Side-chain variants of a nanobody against a bacterial DUF5619 domain-containing protein

A surface that mixes oily and polar groups poses a chemical problem: a binder must exclude water from the former without leaving the latter short of hydrogen-bond partners. The site on this bacterial DUF5619 domain-containing protein was of that kind, with leucines and an isoleucine lying among histidines and acidic residues.

Target sequence: MQTLHLDAAELGLDFDTSLKLANHIAEHLLGSAMLLSFYDRDRNLESPAGVSECHQGCATPGWVDYAANRGGTLMVNFGQGRFVFCYMPLD

Starting nanobody sequence: EVQLVESGGGLVQPGRSLTLSCAASGFTLRDAFAGWYRQAPGKQRELVAAIVGLYRIYADSVKGRFTISRDNAKNSIYLQMNSLRPEDTALYYCAAGRGSRPPEKYWGQGTQVTVSS

Computed backbone of the complex, before any changes:
Amino acid sequence: MQTLHLDAAELGLDFDTSLKLANHIAEHLLGSAMLLSFYDRDRNLESPAGVSECHQGCATPGWVDYAANRGGTLMVNFGQGRFVFCYMPLD
Amino acid sequence: EVQLVESGGGLVQPGRSLTLSCAASGFTLRDAFAGWYRQAPGKQRELVAAIVGLYRIYADSVKGRFTISRDNAKNSIYLQMNSLRPEDTALYYCAAGRGSRPPEKYWGQGTQVTVSS
């Protein structure tokens, strides 16, 4: 899964704005894209919640493994992990 | 006719720096999704860095080492590549596009970057 980082000097970065921008980036890079999982550090919220896809000794977050196991190819990372979104192409 | 012309590739030692340049003609980069892709032998082409509006986007493998910039007056983008590693060896392509469907993506011919001792 390719991870992209945004080096943004923006004001008003919040989850909703970040999600809209990440969707736009994913559509540009993948064409038709599906959001598989996300993490919001501000709310300590992951989606899907409480997922474990790891069998042994795994350090990778469950929402990352969830996306990777379901065809996720793109991860968009804002603010060094503040908001993270994982996508798969639908084409 | 749209042209994207890359320059600045070459052979360098690990830990050194290069600056790639891409000049566009027939297409305005200001409002476009414009960036750099690379393809190493036997691998798929991957996004390295891109710029859209005020946002700069980096692949994880290059974040903190590479910097993308745009000069709207020269209709050009640049890639400053610092702390180069052998795994950065690839053919580097400039690409730009506007809209998402169908993608009118334009590509340069590529410039080779080789990092070897």

All structures and effects on binding were computed, and are presumably reasonable estimates rather than measurements. Residues were numbered sequentially along each chain, not by an antibody convention. Each trial mutated the best design so far, termed the parent, and was compared with it. CDR1, CDR2 and CDR3 denote the nanobody's three variable loops.

Trial 1. F33I in CDR1 was combined with A59T in CDR2. The starting design had no reliable placement on the target, so its residues had no assignable contacts. With both mutations, the binder was predicted to bind less readily. Its placement remained uncertain, and the two effects could not be separated.

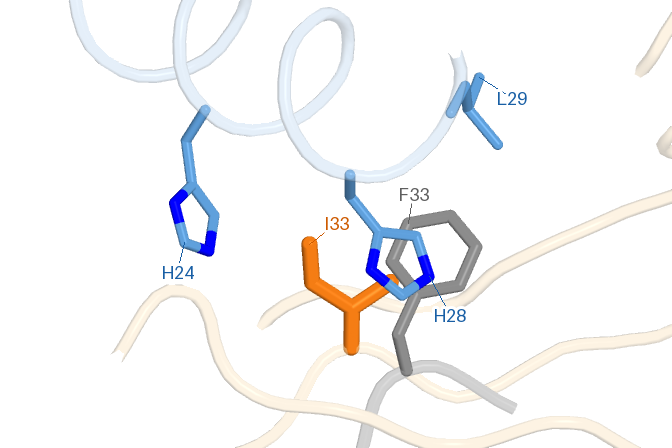
F33I near target H24, H28 and L29, with the old side chain in gray, the new one in orange and target residues in blue. Here and below, any dashes link polar atoms that lie close in one sampled model; the text goes by what most predictions agree on, which may be fewer bonds.

Trial 2. R56Y exchanged a flexible, positively charged CDR2 side chain, whose partners were unknown, for an aromatic one. After this mutation, the binder showed a loss in predicted affinity relative to the parent. No dependable binding geometry emerged to explain it.

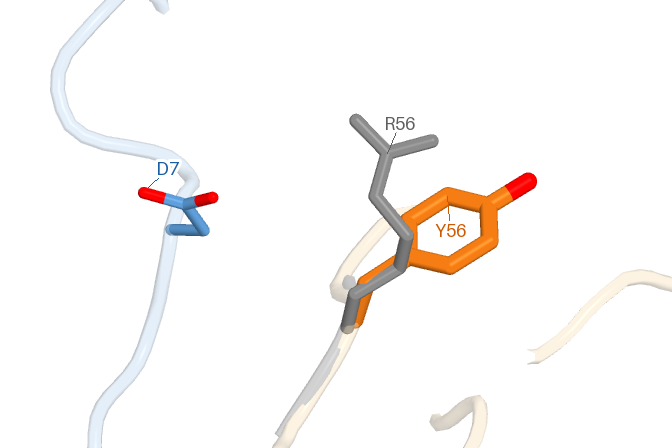
R56Y shown with target D7.

Trial 3. F33Y added a hydroxyl to the CDR1 ring, whose surroundings were undefined. In this variant, the modeled interaction with the target was weakened. Contacts again could not be assigned, although a hydroxyl can be costly if buried without a partner.

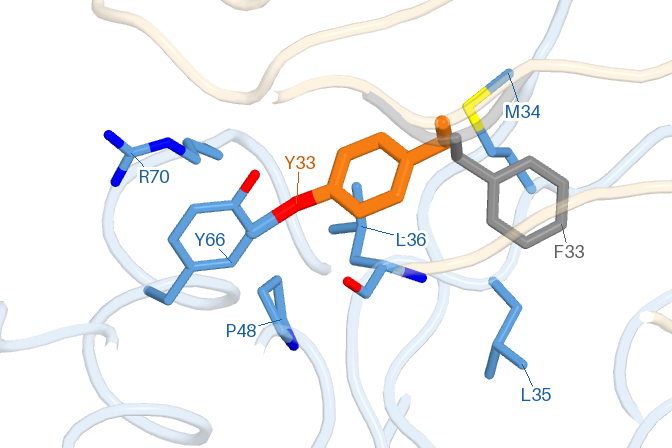
F33Y, with the parent overlaid on the variant's pose, near target M34, L35, L36, P48, Y66 and R70.

Trial 4. F33L replaced the same ring with a smaller, branched hydrocarbon. When it was modeled, the complex was destabilized, and the binder's position stayed unresolved. Together with trial 3, this suggested that position 33 preferred a side chain that was both aromatic and nonpolar.

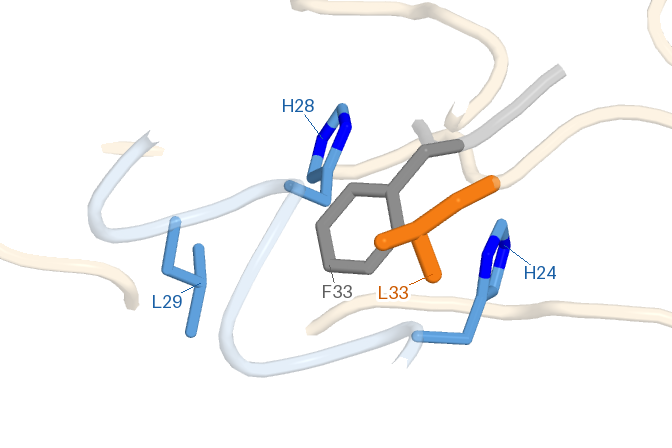
F33L alongside target H24, H28 and L29.

Trial 5. Y55F removed the hydroxyl from a CDR2 tyrosine with no established contacts. The resulting binder was expected to engage the target less readily. Without a trustworthy structure, the hydroxyl's role remained unexplained.

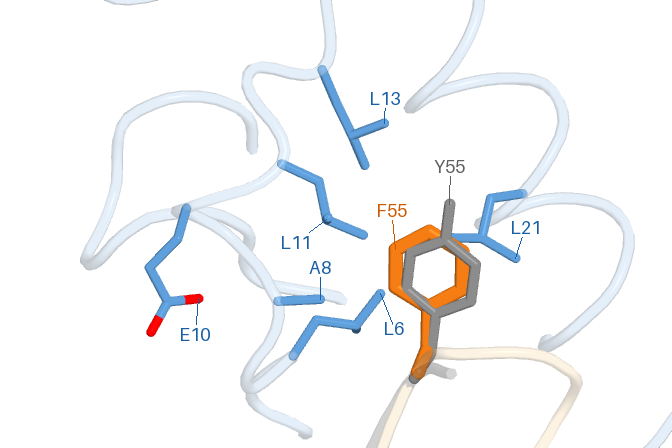
Y55F among target L6, A8, E10, L11, L13 and L21.

Trial 6. I57M and Y58H altered adjacent CDR2 residues, likewise without defined partners, making one more flexible and the other smaller and more polar. Computed affinity fell below that of the parent. The variant could not be placed reliably, and neither mutation could be blamed individually. The starting design remained the parent.

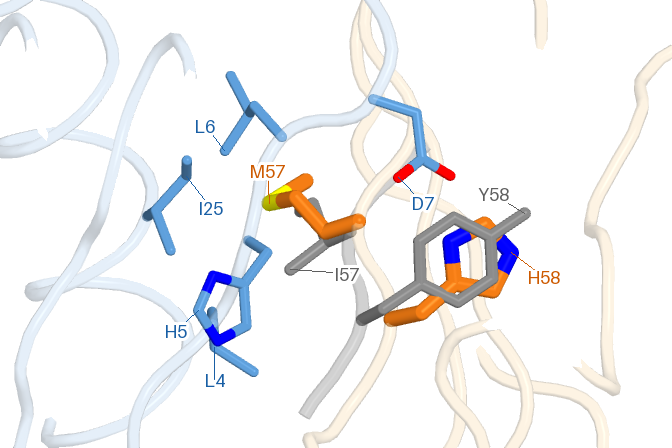
I57M and Y58H with target L4, H5, L6, D7 and I25.

Trial 7. P103R replaced a CDR3 proline, whose contacts were unknown, with a long cationic side chain. In this variant, the predicted interaction was strengthened, and the mutation was carried forward. The binder could now be placed on the target, yet R103 made no consistent contact with it. Direct contacts therefore did not explain the gain; releasing proline's backbone constraint may have let the loop adopt a more suitable shape.

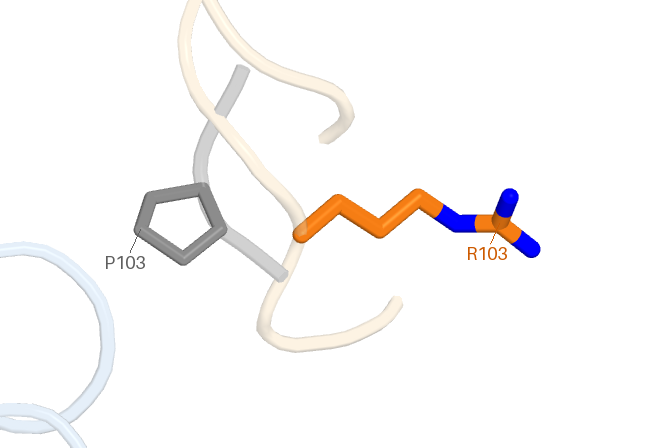
P103R, with no target residue near enough to be drawn.

Trial 8. V52I added one carbon to a CDR2 residue that only grazed target L21. The modeled complex was stabilized, and this variant became the parent. I52 lightly touched target H24, while binder F33 gained packing against target L29. The benefit may thus have been indirect, with the extra bulk adjusting how the binder sat against the target helix.

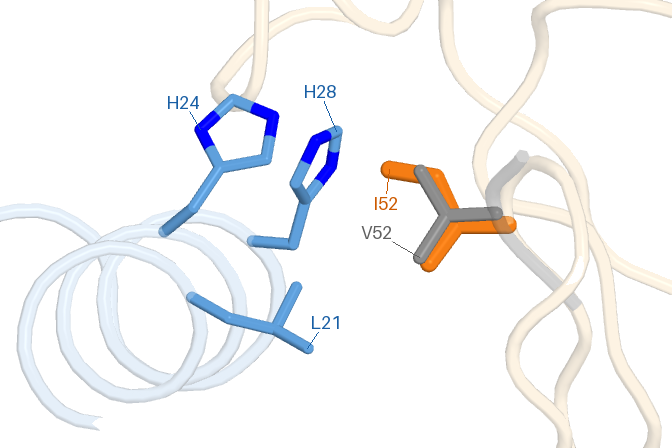
V52I near target L21, H24 and H28.

Trial 9. Y58F removed the hydroxyl from a CDR2 residue whose backbone was hydrogen-bonded to that of target H5. The binder was predicted to bind about as before, so the parent was retained. The backbone bond persisted, consistent with a dispensable hydroxyl. Elsewhere, binder P102 gained a backbone hydrogen bond to target H28, and binder F33 lost its packing against target L29.

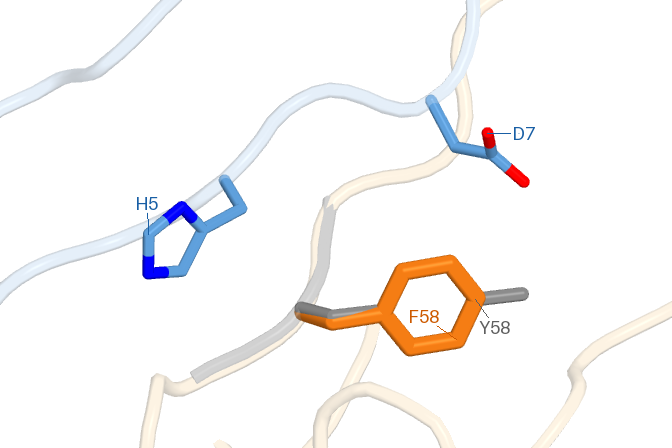
Y58F beside target H5 and D7.

Trial 10. R56L removed the charge from a residue in marginal contact with target H5 and L6. After this mutation, predicted affinity was lower than the parent's. L56 merely brushed target H5, L6 and D7, but CDR3 contacts changed: binder P102 lost its packing against target E27 and H28, and binder R103 lost a hydrogen bond to target S32. Binder K105 gained packing against target H28. The penalty may have reflected a shift across the interface.

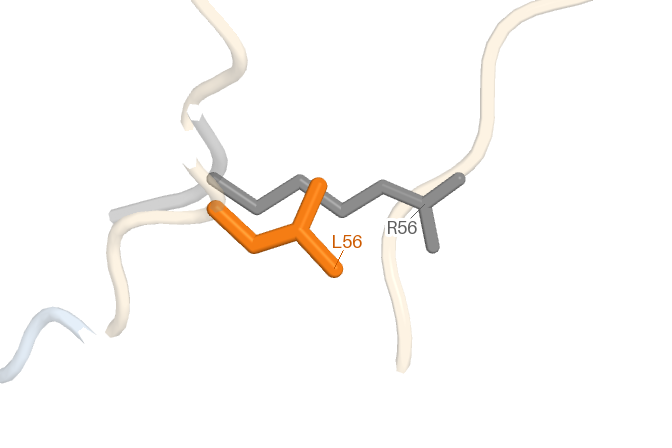
R56L, with no target residue within drawing distance.

Trial 11. G97S placed a small hydroxyl-bearing side chain at a CDR3 position that scarcely touched target H28. In this variant, the computed interaction was strengthened, and the mutation was kept. S97 formed a hydrogen bond to that histidine, whose ring can act as donor or acceptor. The new bond, perhaps aided by a less flexible backbone, apparently outweighed the loss of the bond between binder R103 and target S32.

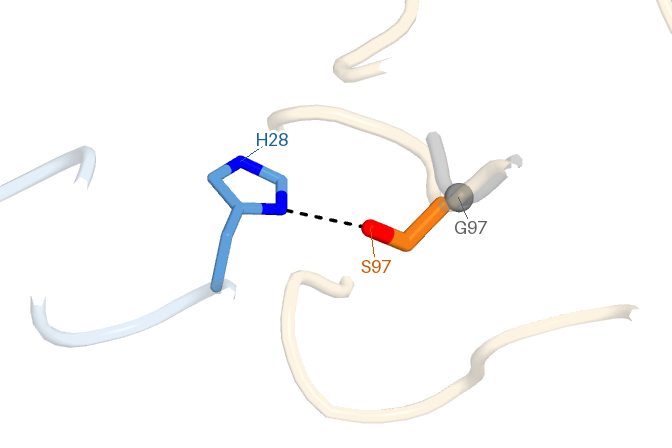
G97S shown with target H28.

Trial 12. S97Y and P102T were introduced together in CDR3, where S97 was hydrogen-bonded to target H28 and P102 rested against target E27 and H28. When the pair was modeled, the complex was greatly destabilized. The binder no longer had a reliable placement. Tyrosine may have been too large for the space, or threonine may have changed the loop's shape, but the trial did not separate these possibilities.

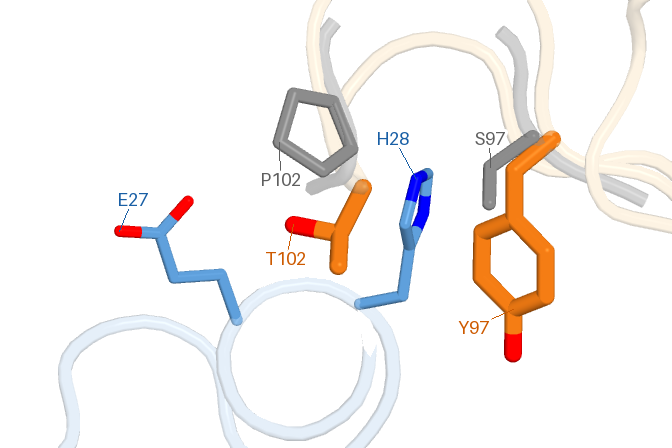
S97Y and P102T near target E27 and H28.

Trial 13. K105L substituted a hydrocarbon side chain for a CDR3 lysine that was hydrogen-bonded to the backbone of target H28. The binder was predicted to bind far less readily, and no dependable geometry remained. Leucine's side chain cannot donate a hydrogen bond, so the mutation plausibly removed an anchor to a backbone carbonyl near the end of the target helix.

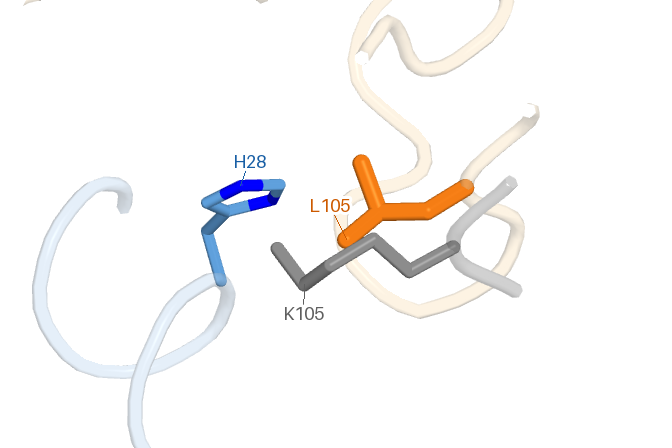
K105L alongside target H28.

Trial 14. R103K changed the cationic group of a residue that, in the current parent, formed a salt bridge with target E27 and lay against target G31 and S32. Predicted affinity was about level with that of the parent, which was retained. K103 lacked the salt bridge but packed against target G31 and hydrogen-bonded to target S32. That particular ion pair therefore seemed replaceable.

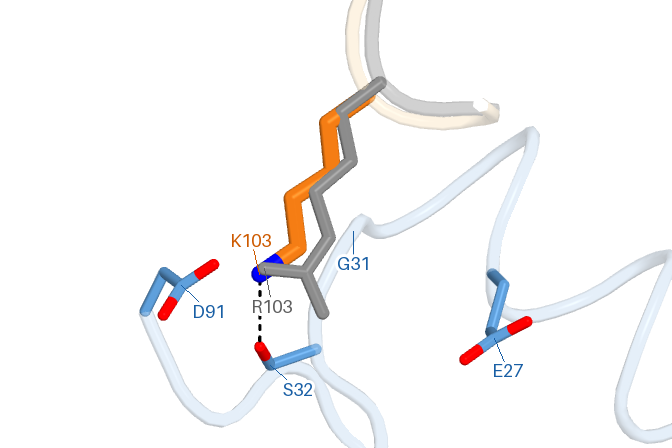
R103K with target E27, G31, S32 and D91.

Trial 15. I52L moved the branch point of a side chain that lightly touched target L21, H24 and H28. In this variant, the modeled interaction was essentially preserved, and the parent kept I52. L52 made similarly slight contact with target L21, H24 and I25. Since isoleucine had outperformed valine, size appeared to matter more here than branching.

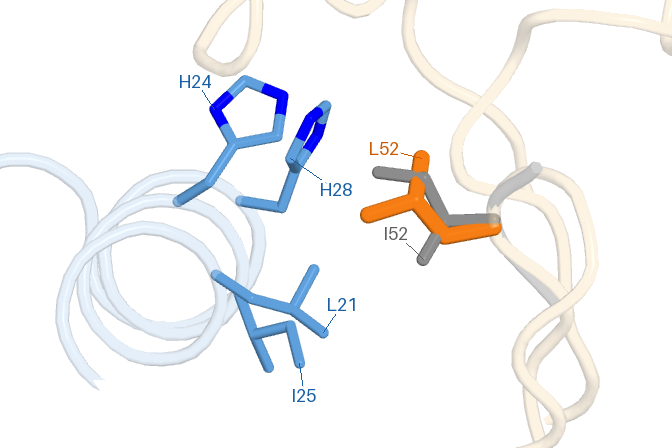
I52L among target L21, H24, I25 and H28.

Trial 16. A59G in CDR2 was paired with G99N in CDR3. A59 had skimmed the target strand from Q2 to H5, and G99 had grazed target H24 and H28. When both mutations were modeled, the complex was stabilized, and both were carried forward. G59 stayed in faint contact with target T3, L4 and H5, while the N99 amide hydrogen-bonded to target H28. That bond offered a plausible explanation, but neither mutation was tested alone.

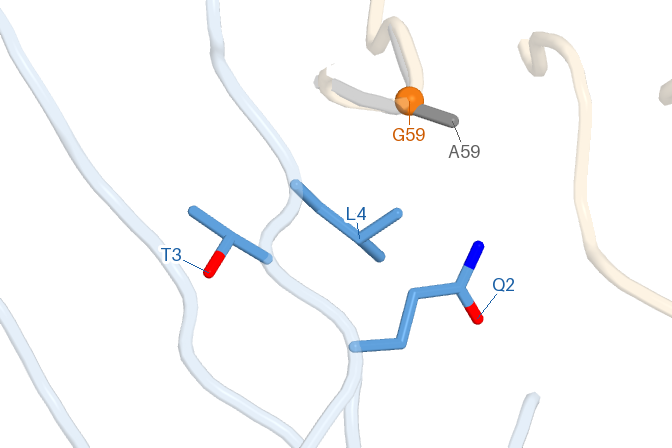
A59G beside target Q2, T3 and L4.

Trial 17. P102N put a polar amide in place of the ring that lay against target E27 and H28. The binder was predicted to bind less readily, and the mutation was not kept. N102 had no persistent target contact. Binder N99 lost its bond to target H28, and binder R103 lost its salt bridge with target E27 and its packing against target G31. Binder S100 gained packing and a hydrogen bond with target E27. Proline had probably both supplied contact surface and held its neighbors in position.

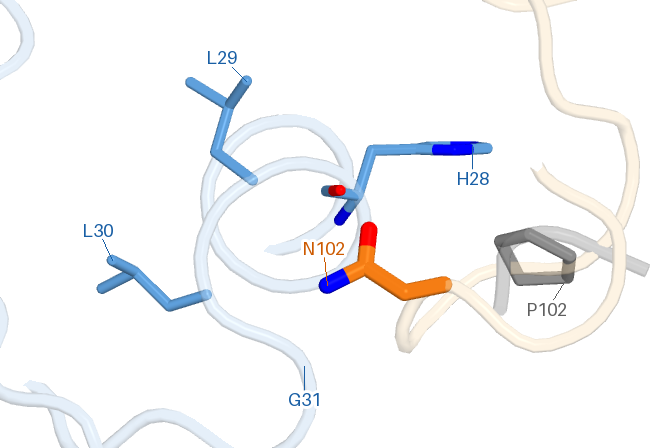
P102N, with the parent overlaid on the variant's pose, near target H28, L29, L30 and G31.

The best design overall came from trial 16 and carried V52I, A59G, G97S, G99N and P103R. Its predicted binding was far better than that of the starting design, and its interface was modeled with confidence.

Final nanobody sequence: EVQLVESGGGLVQPGRSLTLSCAASGFTLRDAFAGWYRQAPGKQRELVAAIIGLYRIYGDSVKGRFTISRDNAKNSIYLQMNSLRPEDTALYYCAASRNSRPREKYWGQGTQVTVSS

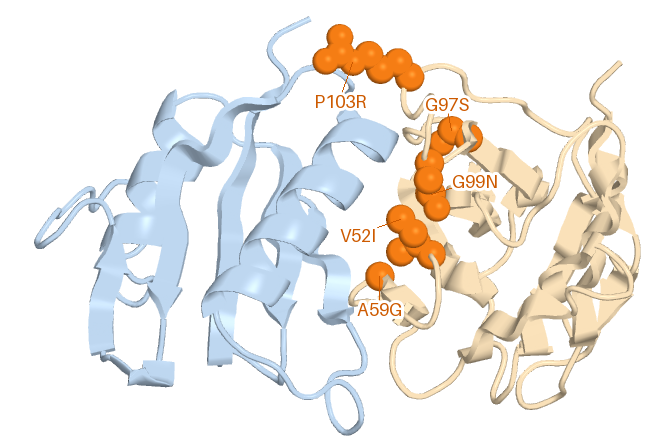
The whole final complex, with the target in pale blue, the binder in pale orange and side chains that differ from the start as orange spheres.

Taken together, the predictions favored a binder that paired with the target's strand and covered the adjoining nonpolar surface. Binder R56, Y58 and D60 made backbone-to-backbone hydrogen bonds with target D7, H5 and T3, respectively, and binder D60 and K63 lay against target H5. Binder Y55 and I57 together covered target L4, L6, L21 and I25, while binder F33, Y37 and L47 converged on target L29. The preferred binder residues were phenylalanine at 33, isoleucine or leucine at 52, tyrosine at 55, arginine at 56, and tyrosine or phenylalanine at 58. Framework positions 37, 47, 60 and 63 were never varied.

In CDR3, the predictions favored hydrogen-bonding side chains around target H28: a small serine at binder position 97, a lysine at 105 reaching the target backbone and, less certainly, an asparagine at 99. Proline suited position 102, whereas 103 was better served by a long, basic residue. The changes to avoid were replacing binder K105 with leucine, combining tyrosine at 97 with threonine at 102, and, less severely, exchanging P102 for asparagine, altering the ring of F33, removing the hydroxyl of Y55 or replacing R56 with leucine or tyrosine.